# Supplementary Note: Sequential Redesign of a Minibinder Against a Bacterial HPt Domain

The target was an HPt domain-containing protein from *Thioalkalivibrio sulfidiphilus*; HPt domains pass phosphoryl groups along bacterial signaling pathways by way of a histidine. The binder was a 79-residue minibinder that met the target with two helices.

Target sequence: MSQGDEPLVSELAAEDELFHPAIECFIQGLPQIRESLRRAMDSRAWHEVAELIHRLKGAGGGVGYPQVTELAQHIEALLRAGHHDRAHDLLTQMDRLLDRILAGAHLSLSSARTG

Starting binder sequence: SLAEKKRLEKIAEKQIKKLKAELKKQKKRLEAALAEGSEDVVIRNIALYIKDLENIIGANYQVLKNIEARAERQAAEAS

Predicted complex (target, then binder):
Amino acid sequence: MSQGDEPLVSELAAEDELFHPAIECFIQGLPQIRESLRRAMDSRAWHEVAELIHRLKGAGGGVGYPQVTELAQHIEALLRAGHHDRAHDLLTQMDRLLDRILAGAHLSLSSARTG
Amino acid sequence: SLAEKKRLEKIAEKQIKKLKAELKKQKKRLEAALAEGSEDVVIRNIALYIKDLENIIGANYQVLKNIEARAERQAAEAS
């Protein structure tokens, strides 16, 4: 595993396994959000990108991923300012962050299912 | 322990409160978008977010139930 690609576990999942169902709700929806985000970026539908980022900010923050909230805030600010090339760079970082989240969920939630 | 039960409940309740505040905002946004005649994709994206919020809130209420059940089991085992 390379530097910067380390799996990311929700702060709530790390707190107690009783929070796993809330994290699972968010994780189950991520692939569709990522696909919608990719399509919106490809079509330069920046209003839709902003909506999807706000959705990630609220849902991710609500299940213990403050890293998602922080990055989403920066992306929202760039989109409001019309800085689409810079927003694109941060959107690429968001997608990598979501990969880390999926990997972390695989490790933590999969363990709970086998037990 | 009772202290740990209360701590975990406080965490779940904080998340529910935060998510409910956001849900209220999004329901108002949906009403405004409908009244303005916004494009179908805008309406659908807000509705999907509302669904996300409702599902996560429900899961957090289940977390509260599970915290209570674990505490009751632990109290019974200690007696």
């Amino acid at each position: 595993m390379s530097q910067g690609d380390e799996p990311l576990v929700s702060e709530l999942a790390a707190e107690d396994e009783l929070f796993h169902p809330a994290i699972e709700c968010f994780i189950q929806g991520l692939p569709q959000i990522r696909e919608s985000l990719r399509r919106a970026m490809d079509s330069r539908a920046w209003h839709e990108v902003a909506e999807l980022i706000h959705r990630l900010k609220g849902a991710g923050g609500g299940v213990g991923y403050p890293q998602v909230t922080e990055l989403a805030q920066h992306i929202e600010a760039l989109l409001r300012a019309g800085h689409h090339d810079r927003a694109h760079d941060l959107l690429t970082q968001m997608d990598r962050l979501l990969d880390r989240i999926l990997a972390g969920a695989h490790l933590s939630l999969s363990s709970a299912r086998t037990g | 322990s009772l202290a740990e039960k209360k701590r975990l409940e406080k965490i779940a309740e904080k998340q529910i409160k935060k998510l409910k505040a956001e849900l209220k905002k999004q329901k108002k946004r949906l009403e405004a978008a409908l009244a303005e005649g916004s494009e179908d994709v805008v309406i659908r994206n807000i509705a999907l977010y509302i669904k996300d919020l409702e599902n996560i809130i429900g899961a957090n209420y289940q977390v509260l139930k599970n915290i209570e059940a674990r505490a009751e089991r632990q109290a019974a085992e200690a007696s």

Every structure and every effect on binding described here is a computed estimate, plausible perhaps, but not a laboratory measurement.

The site lay almost wholly on target helices, with Asp16 in a loop. Its oily part included Leu12, Leu18, Phe19, Pro21, Ala22, Cys25 and Val63. Around this were the charged or polar residues Glu15, Asp16, Glu48, Glu51, His54 and Arg55, and a glycine-rich stretch at Gly58, Gly61 and Gly62.

In the starting model, binder Leu8, Ile11, Ile56, Val63 and Ile67 covered the oily part. Binder Arg7, Arg29 and Arg70 formed salt bridges with target Glu15, Glu51 and Asp16, while binder Asp52 paired with target Arg55. Binder Tyr49 lay against target His54 and Arg55. Each trial below was compared with the parent, meaning the best design up to that point.

## 1. Position 26

Glutamic acid was placed in place of Gln26 on the binder's first helix. The change was predicted to boost binding, and the new design became the parent. Gln26 had made only slight contact with target His54, whereas Glu26 hydrogen-bonded to it, taking over from binder Glu22, which lost its own bond there. An acidic group may suit a histidine, which can carry positive charge, but the shift in contacts was small and does not prove the point.

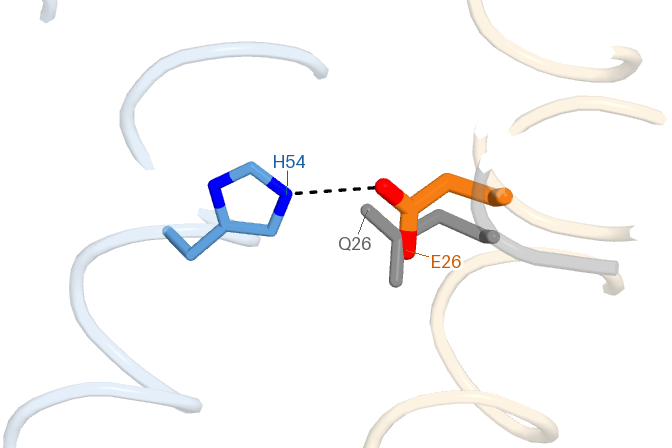
Glutamic acid (orange) in place of binder Gln26 (gray), with target His54 in blue. Dashes in these pictures mark polar contacts in a single prediction; the text follows the consensus of the predictions, so the two can differ.

## 2. Positions 19 and 70

Arginine in place of Leu19 was combined with lysine in place of Arg70. The pair was predicted to bind far more weakly, so the parent was kept. Leu19 had lightly touched target Gly62; Arg19 instead hydrogen-bonded to the backbone of Gly58. At the other end of the interface, Lys70 lost both the salt bridge to target Asp16 and the packing on Leu18. A bulky charged group may fit poorly beside the glycines, but the trial cannot divide the blame between the two changes.

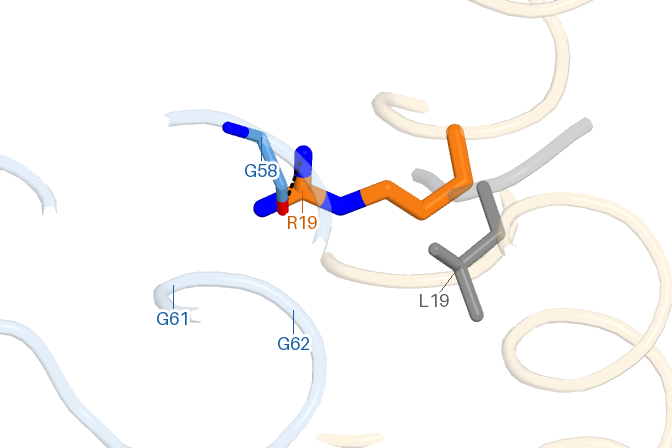
Arginine in place of binder Leu19, near target Gly58, Gly61 and Gly62.

## 3. Position 46

Histidine was placed in place of Ile46 on the second helix. The modelled interface deteriorated greatly, and the parent stayed. Both side chains only grazed target Glu51, so direct contact does not account for the result. Elsewhere, binder Leu8 lost its packing on target Phe19 and Arg29 its salt bridge with Glu51, although Lys18 and Glu22 gained hydrogen bonds. The loss of an oily side chain may have mattered, but the contacts leave the cause open.

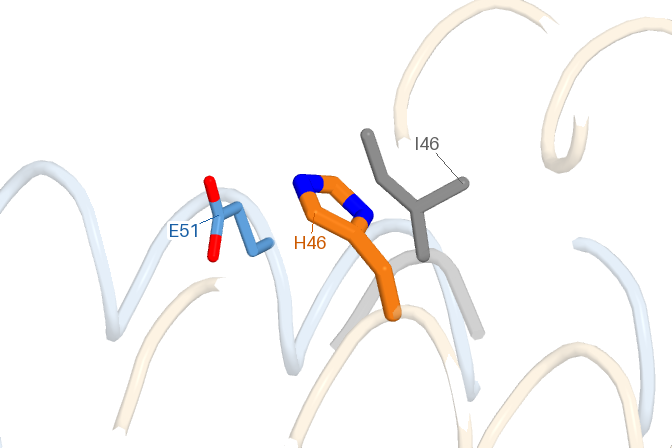
Histidine in place of binder Ile46, with target Glu51.

## 4. Positions 19 and 70 again

Asparagine in place of Leu19 was joined by glutamine in place of Arg70. This design underperformed the parent in silico by a wide margin and was not carried forward. Asn19 still only brushed target Gly62. Gln70, which has no charge, gave up the salt bridge with target Asp16 and kept just a slight touch on Leu18. As before, an oily residue and a charged one were exchanged together, so neither loss can be singled out.

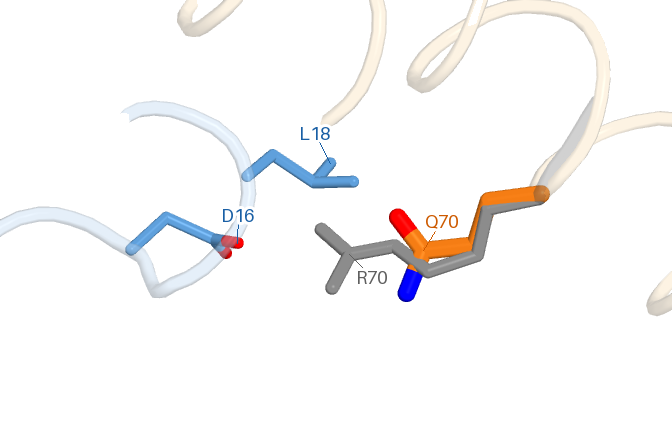
Glutamine in place of binder Arg70, near target Asp16 and Leu18.

## 5. Positions 48 and 52

Valine in place of Leu48 was paired with glutamine in place of Asp52. The double change was predicted to diminish binding, and the parent remained. The smaller Val48 had less hold on target Arg55, which Leu48 had packed against. Gln52 lay lightly against Phe26, Ile33, Arg55 and Ala59 of the target but could not form the salt bridge that Asp52 had made with Arg55. Losing a negative charge opposite an arginine is a likely part of the cause, though the valine may have contributed.

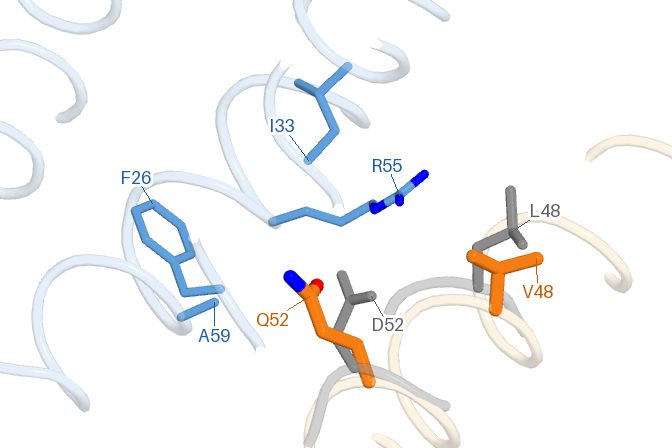
Glutamine in place of binder Asp52 and valine in place of Leu48, with target Phe26, Ile33, Arg55 and Ala59.

## 6. Positions 29 and 49

Lysine in place of Arg29 was combined with phenylalanine in place of Tyr49. The pair was predicted to bind more weakly than the parent, which was retained. Yet the contacts at both positions barely altered: Lys29 kept the salt bridge with target Glu51, and Phe49 still packed on His54, Arg55 and Gly58. The losses came elsewhere, including the packing of binder Leu8 on target Phe19. The contacts do not show which change was at fault.

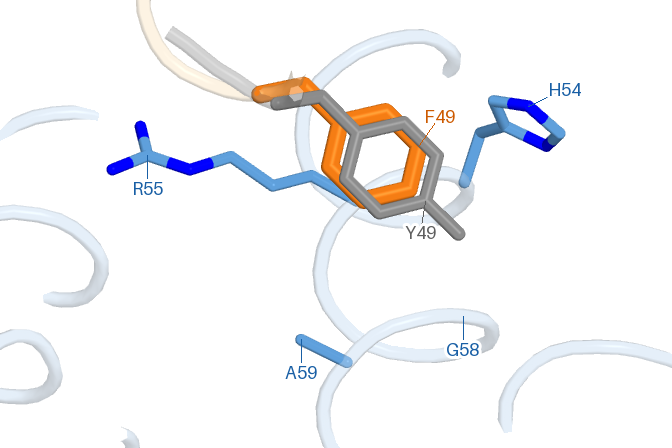
Phenylalanine in place of binder Tyr49, with target His54, Arg55, Gly58 and Ala59.

## 7. Position 41

Methionine was placed in place of Val41, near the start of the second helix. Predicted binding was essentially unchanged, and the parent was kept. Val41 had packed on target Glu48; the longer Met41 reached His47 as well. Binder Gln15 gained a hydrogen bond to the backbone of target Gly62, while Asn45 lost one to Arg55. The extra reach brought no clear predicted gain, perhaps because these neighbors are polar.

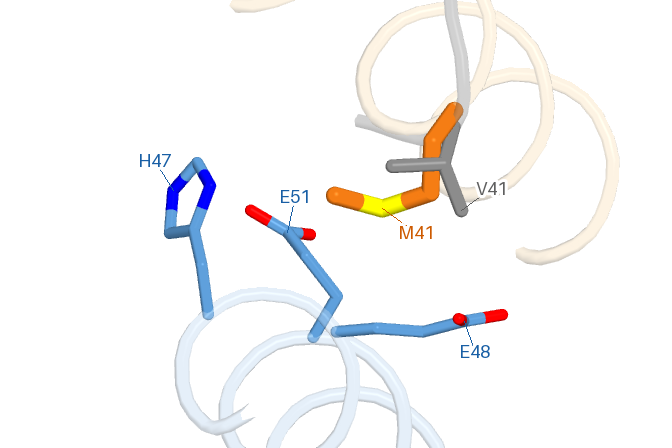
Methionine in place of binder Val41, near target His47, Glu48 and Glu51.

## 8. Position 41 again

Serine was placed in place of Val41. The design performed level with the parent in silico, and the parent was not replaced. The small, polar Ser41 only skimmed target His47 and Glu48, giving up the packing of valine. Binder Asn45 switched its hydrogen bond from target Arg55 to Glu48, and Leu48 lost its packing on Arg55. The site seems to ask little of this position.

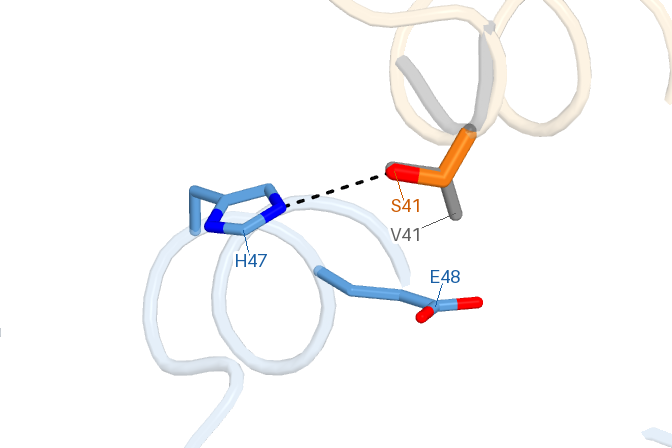
Serine in place of binder Val41, near target His47 and Glu48.

## 9. Position 18

Arginine was placed in place of Lys18 on the first helix. The change made no real difference to predicted binding, and the parent stood. Lys18 had touched target Gly61 only slightly, while Arg18 packed on it. Both side chains are long and positively charged, which may be why the exchange was nearly neutral.

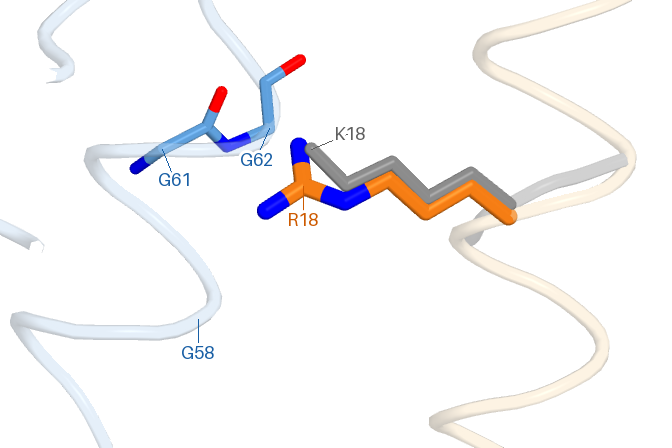
Arginine in place of binder Lys18, near target Gly58, Gly61 and Gly62.

## 10. Positions 19 and 44

Methionine in place of Leu19 was joined by glycine in place of Arg44. Together they left predicted binding about where it was, and the parent was kept. Met19 packed on target Gly62, which Leu19 had only grazed. Neither Arg44 nor Gly44 had a steady target contact. Methionine is oily like leucine, which may explain why it was tolerated, although the paired change could have masked a small effect.

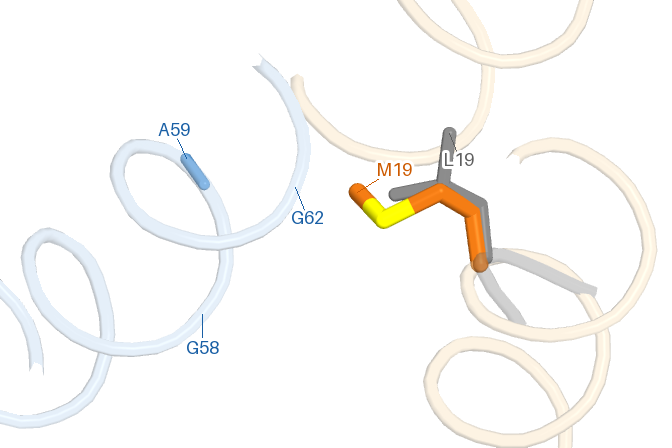
Methionine in place of binder Leu19, near target Gly58, Ala59 and Gly62.

## 11. Position 70

Glycine was placed in place of Arg70, this time with no other change. Predicted binding held roughly steady, and the parent was retained. The salt bridge with target Asp16 and the packing on Leu18 both vanished, since glycine has no side chain to make them. Other contacts shifted: binder Ala12 packed on target Phe19 and Asn55 on Cys25, while Leu8 lost its packing on Phe19. Such shifts may have offset the loss. The result also suggests that losing Arg70's contacts was not enough by itself to explain the steep drops in trials 2 and 4.

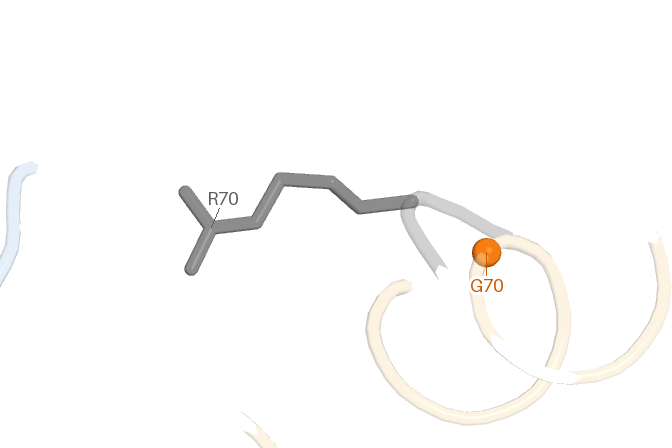
Glycine in place of binder Arg70, with the old binder laid onto the new pose and no target residue close enough to be drawn.

## 12. Positions 8 and 11

Arginine in place of Leu8 was combined with phenylalanine in place of Ile11. The modelled interface deteriorated severely, and the parent was kept. Leu8 had packed on target Asp16 and Phe19. Arg8 formed salt bridges with Glu15 and Asp16 but no longer covered Phe19. Phe11 still packed on Phe19 and added Leu12. The likelier weakness is the charged group in place of an oily one beside Phe19, but the two changes were not tested apart.

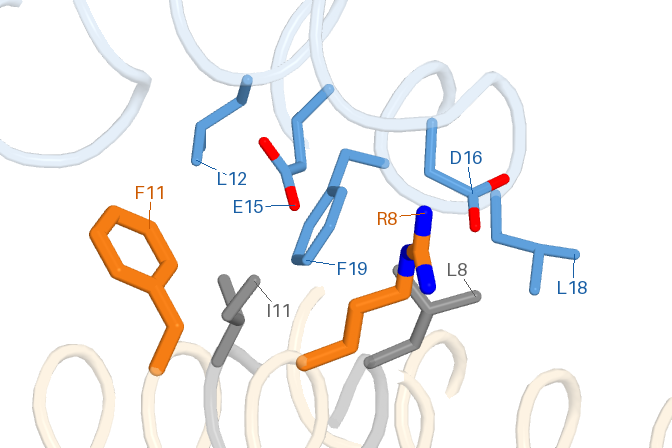
Arginine in place of binder Leu8 and phenylalanine in place of Ile11, with target Leu12, Glu15, Asp16, Leu18 and Phe19.

## 13. Position 49

Isoleucine was placed in place of Tyr49. The change was predicted to weaken binding greatly, and the parent remained. Tyr49 had packed on target His54, Arg55 and Gly58; Ile49 kept only Arg55. Isoleucine is oily but smaller and has no aromatic ring, so it probably could not fill the same space.

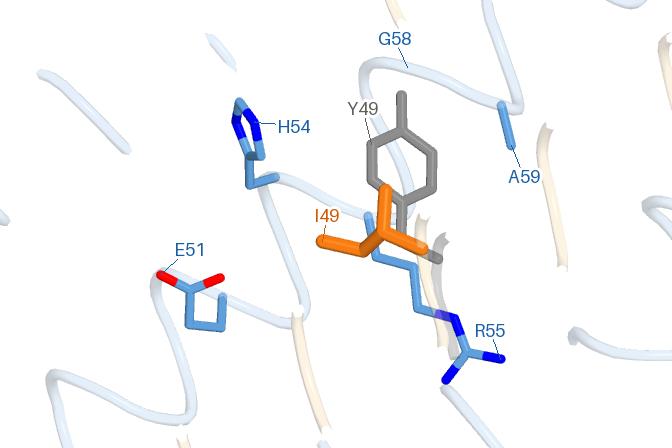
Isoleucine in place of binder Tyr49, near target Glu51, His54, Arg55, Gly58 and Ala59.

## 14. Positions 7 and 12

Histidine in place of Arg7 was paired with glutamine in place of Ala12. The pair underperformed the parent in silico and was set aside. Arg7 had formed a salt bridge with target Glu15, for which His7 substituted a hydrogen bond. Gln12 packed on Phe19, where Ala12 had made only slight contact. Weaker charge pairing at position 7 is a plausible cause, but the glutamine cannot be cleared.

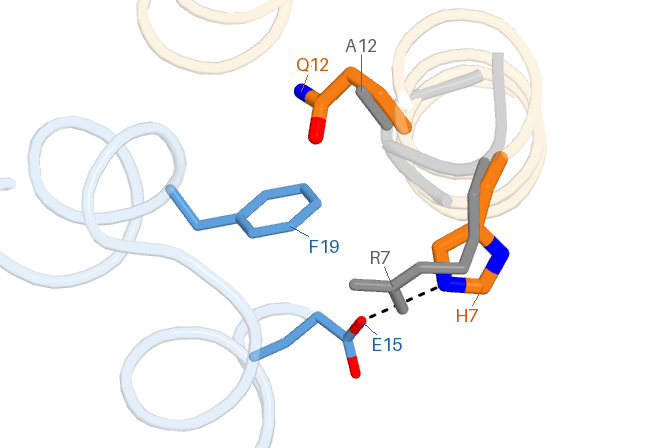
Histidine in place of binder Arg7 and glutamine in place of Ala12, with target Glu15 and Phe19.

## 15. Positions 52 and 60

Glutamic acid in place of Asp52 was combined with phenylalanine in place of Asn60. The double change was predicted to bind more tightly and became the new parent. Glu52 kept the salt bridge with target Arg55 and also packed on it. Asn60 had barely met Ala22, whereas Phe60 packed on Leu12, Phe19 and Ala22. An aromatic ring suits such oily neighbors, which probably helped, though the share owed to each change is unknown.

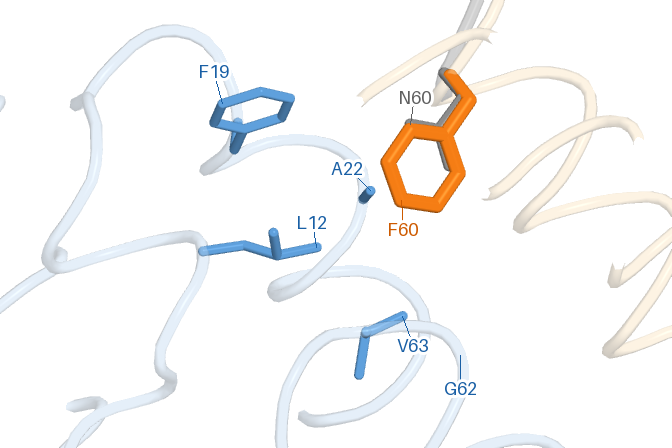
Phenylalanine in place of binder Asn60, with target Leu12, Phe19, Ala22, Gly62 and Val63.

## 16. Position 26 again

Leucine was placed in place of Glu26. Predicted binding stayed about the same, and the parent was kept. Leu26 had no steady target contact, so the hydrogen bond to target His54 was gone. Binder Leu53 gained packing on target Ala59, while Asn45 lost its packing on Glu51. In this parent, then, the bond to His54 did not appear essential.

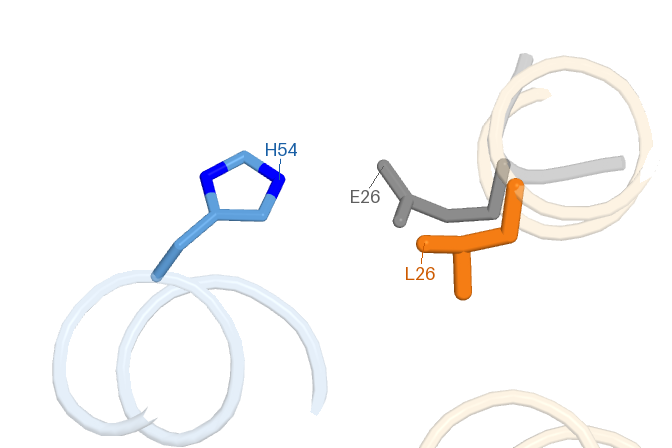
Leucine in place of binder Glu26, near target His54.

## 17. Positions 4 and 49

Glycine in place of Glu4 was joined by phenylalanine in place of Tyr49. The pair was predicted to match the parent, which was retained. Gly4 removed a negative charge that had sat near target Asp16, a like charge. Phe49 packed on His54 and Arg55 as tyrosine had, and on Gly58 and Ala59 too. Keeping the aromatic ring may explain the tolerance at position 49.

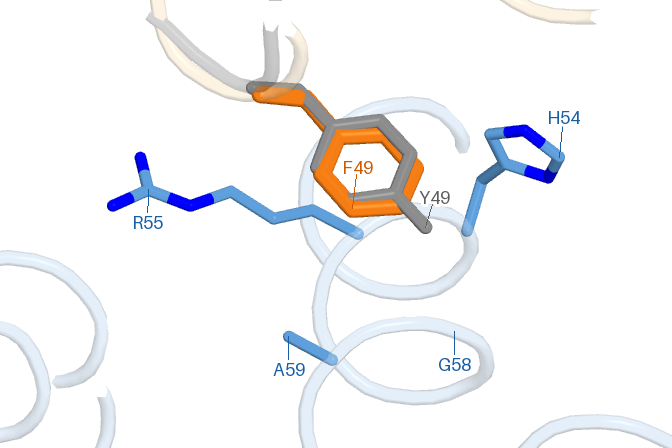
Phenylalanine in place of binder Tyr49, with target His54, Arg55, Gly58 and Ala59.

## 18. Positions 12 and 55

Arginine in place of Ala12 was combined with leucine in place of Asn55. Neither gain nor loss of note was predicted, and the parent stood. Arg12 touched target Phe19 as slightly as alanine had, and Leu55 did no more than asparagine at Cys25. With so little contact before or after, a near-neutral result is unsurprising.

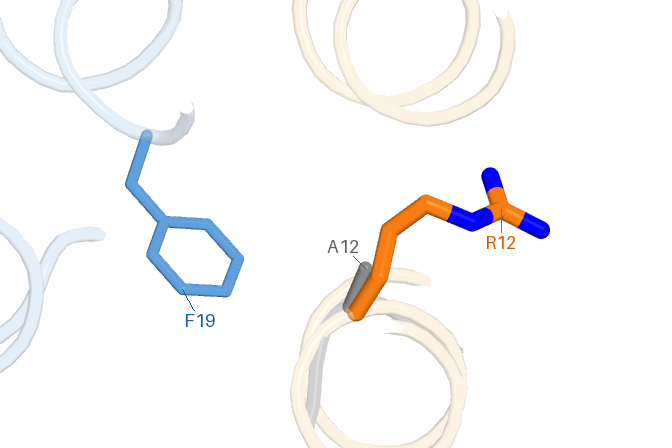
Arginine in place of binder Ala12, near target Phe19.

## 19. Position 46 again

Phenylalanine was placed in place of Ile46. The design was predicted to bind about as well as the parent, which was kept. Phe46, like Ile46, only grazed target Glu51, while binder Arg29 gained a hydrogen bond to His54. Unlike the histidine of trial 3, phenylalanine is oily, which may be why it was accepted.

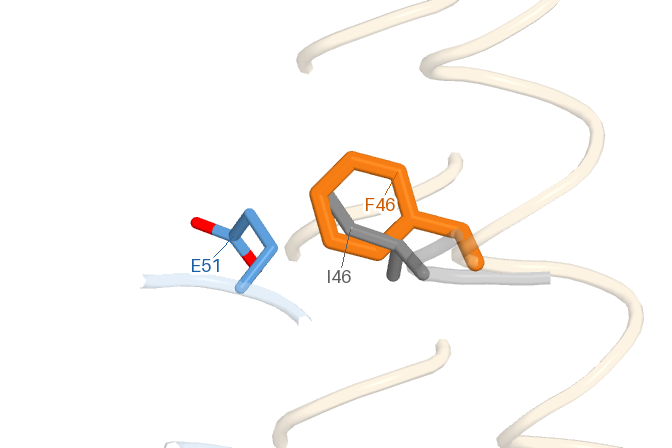
Phenylalanine in place of binder Ile46, with target Glu51.

## The best design

The best design overall was the one from trial 15, carrying Glu26, Glu52 and Phe60. It was predicted to bind far better than the starting design.

Final binder sequence: SLAEKKRLEKIAEKQIKKLKAELKKEKKRLEAALAEGSEDVVIRNIALYIKELENIIGAFYQVLKNIEARAERQAAEAS

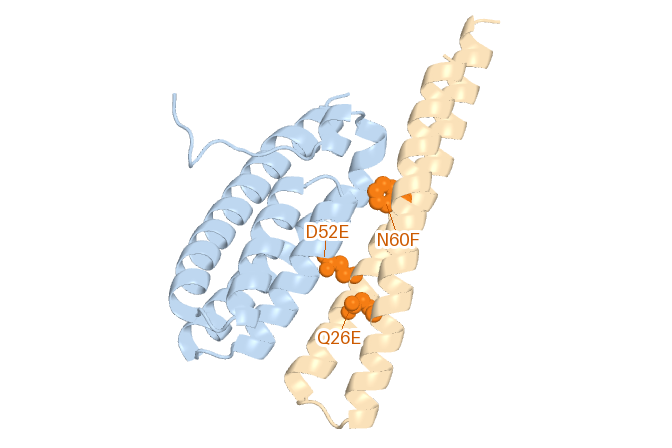
The whole final complex, with the target in pale blue, the binder in pale orange, and the side chains that differ from the start as orange spheres.

## What this target wants from a binder

The predictions favor an oily face on the binder against target Leu12, Leu18, Phe19 and Ala22. In the final model, Leu8, Ile11, Phe60, Val63 and Ile67 supplied it. Phenylalanine at position 60 arrived with a winning pair, and a charged residue at position 8 with a losing one, so both lessons are probable rather than isolated.

Position 49 calls for an aromatic side chain against target His54 and Arg55. Isoleucine alone was predicted to be very damaging, while phenylalanine was tolerated in one pairing and part of a weaker design in another. Position 52 favors an acid facing Arg55, and position 7 probably favors arginine facing Glu15, though both were tested only within pairs.

Position 19 seems best kept oily: both polar replacements accompanied large predicted losses, but always with a change at position 70. Position 46 accepted phenylalanine but not histidine, for reasons the contacts do not show. Positions 18 and 41 were forgiving. Glutamic acid at position 26 helped early, yet leucine later did about as well, so its bond to His54 looks useful rather than required. Likewise, Arg70 formed a salt bridge that glycine could replace at little predicted cost, a reminder that a visible contact is not always a decisive one.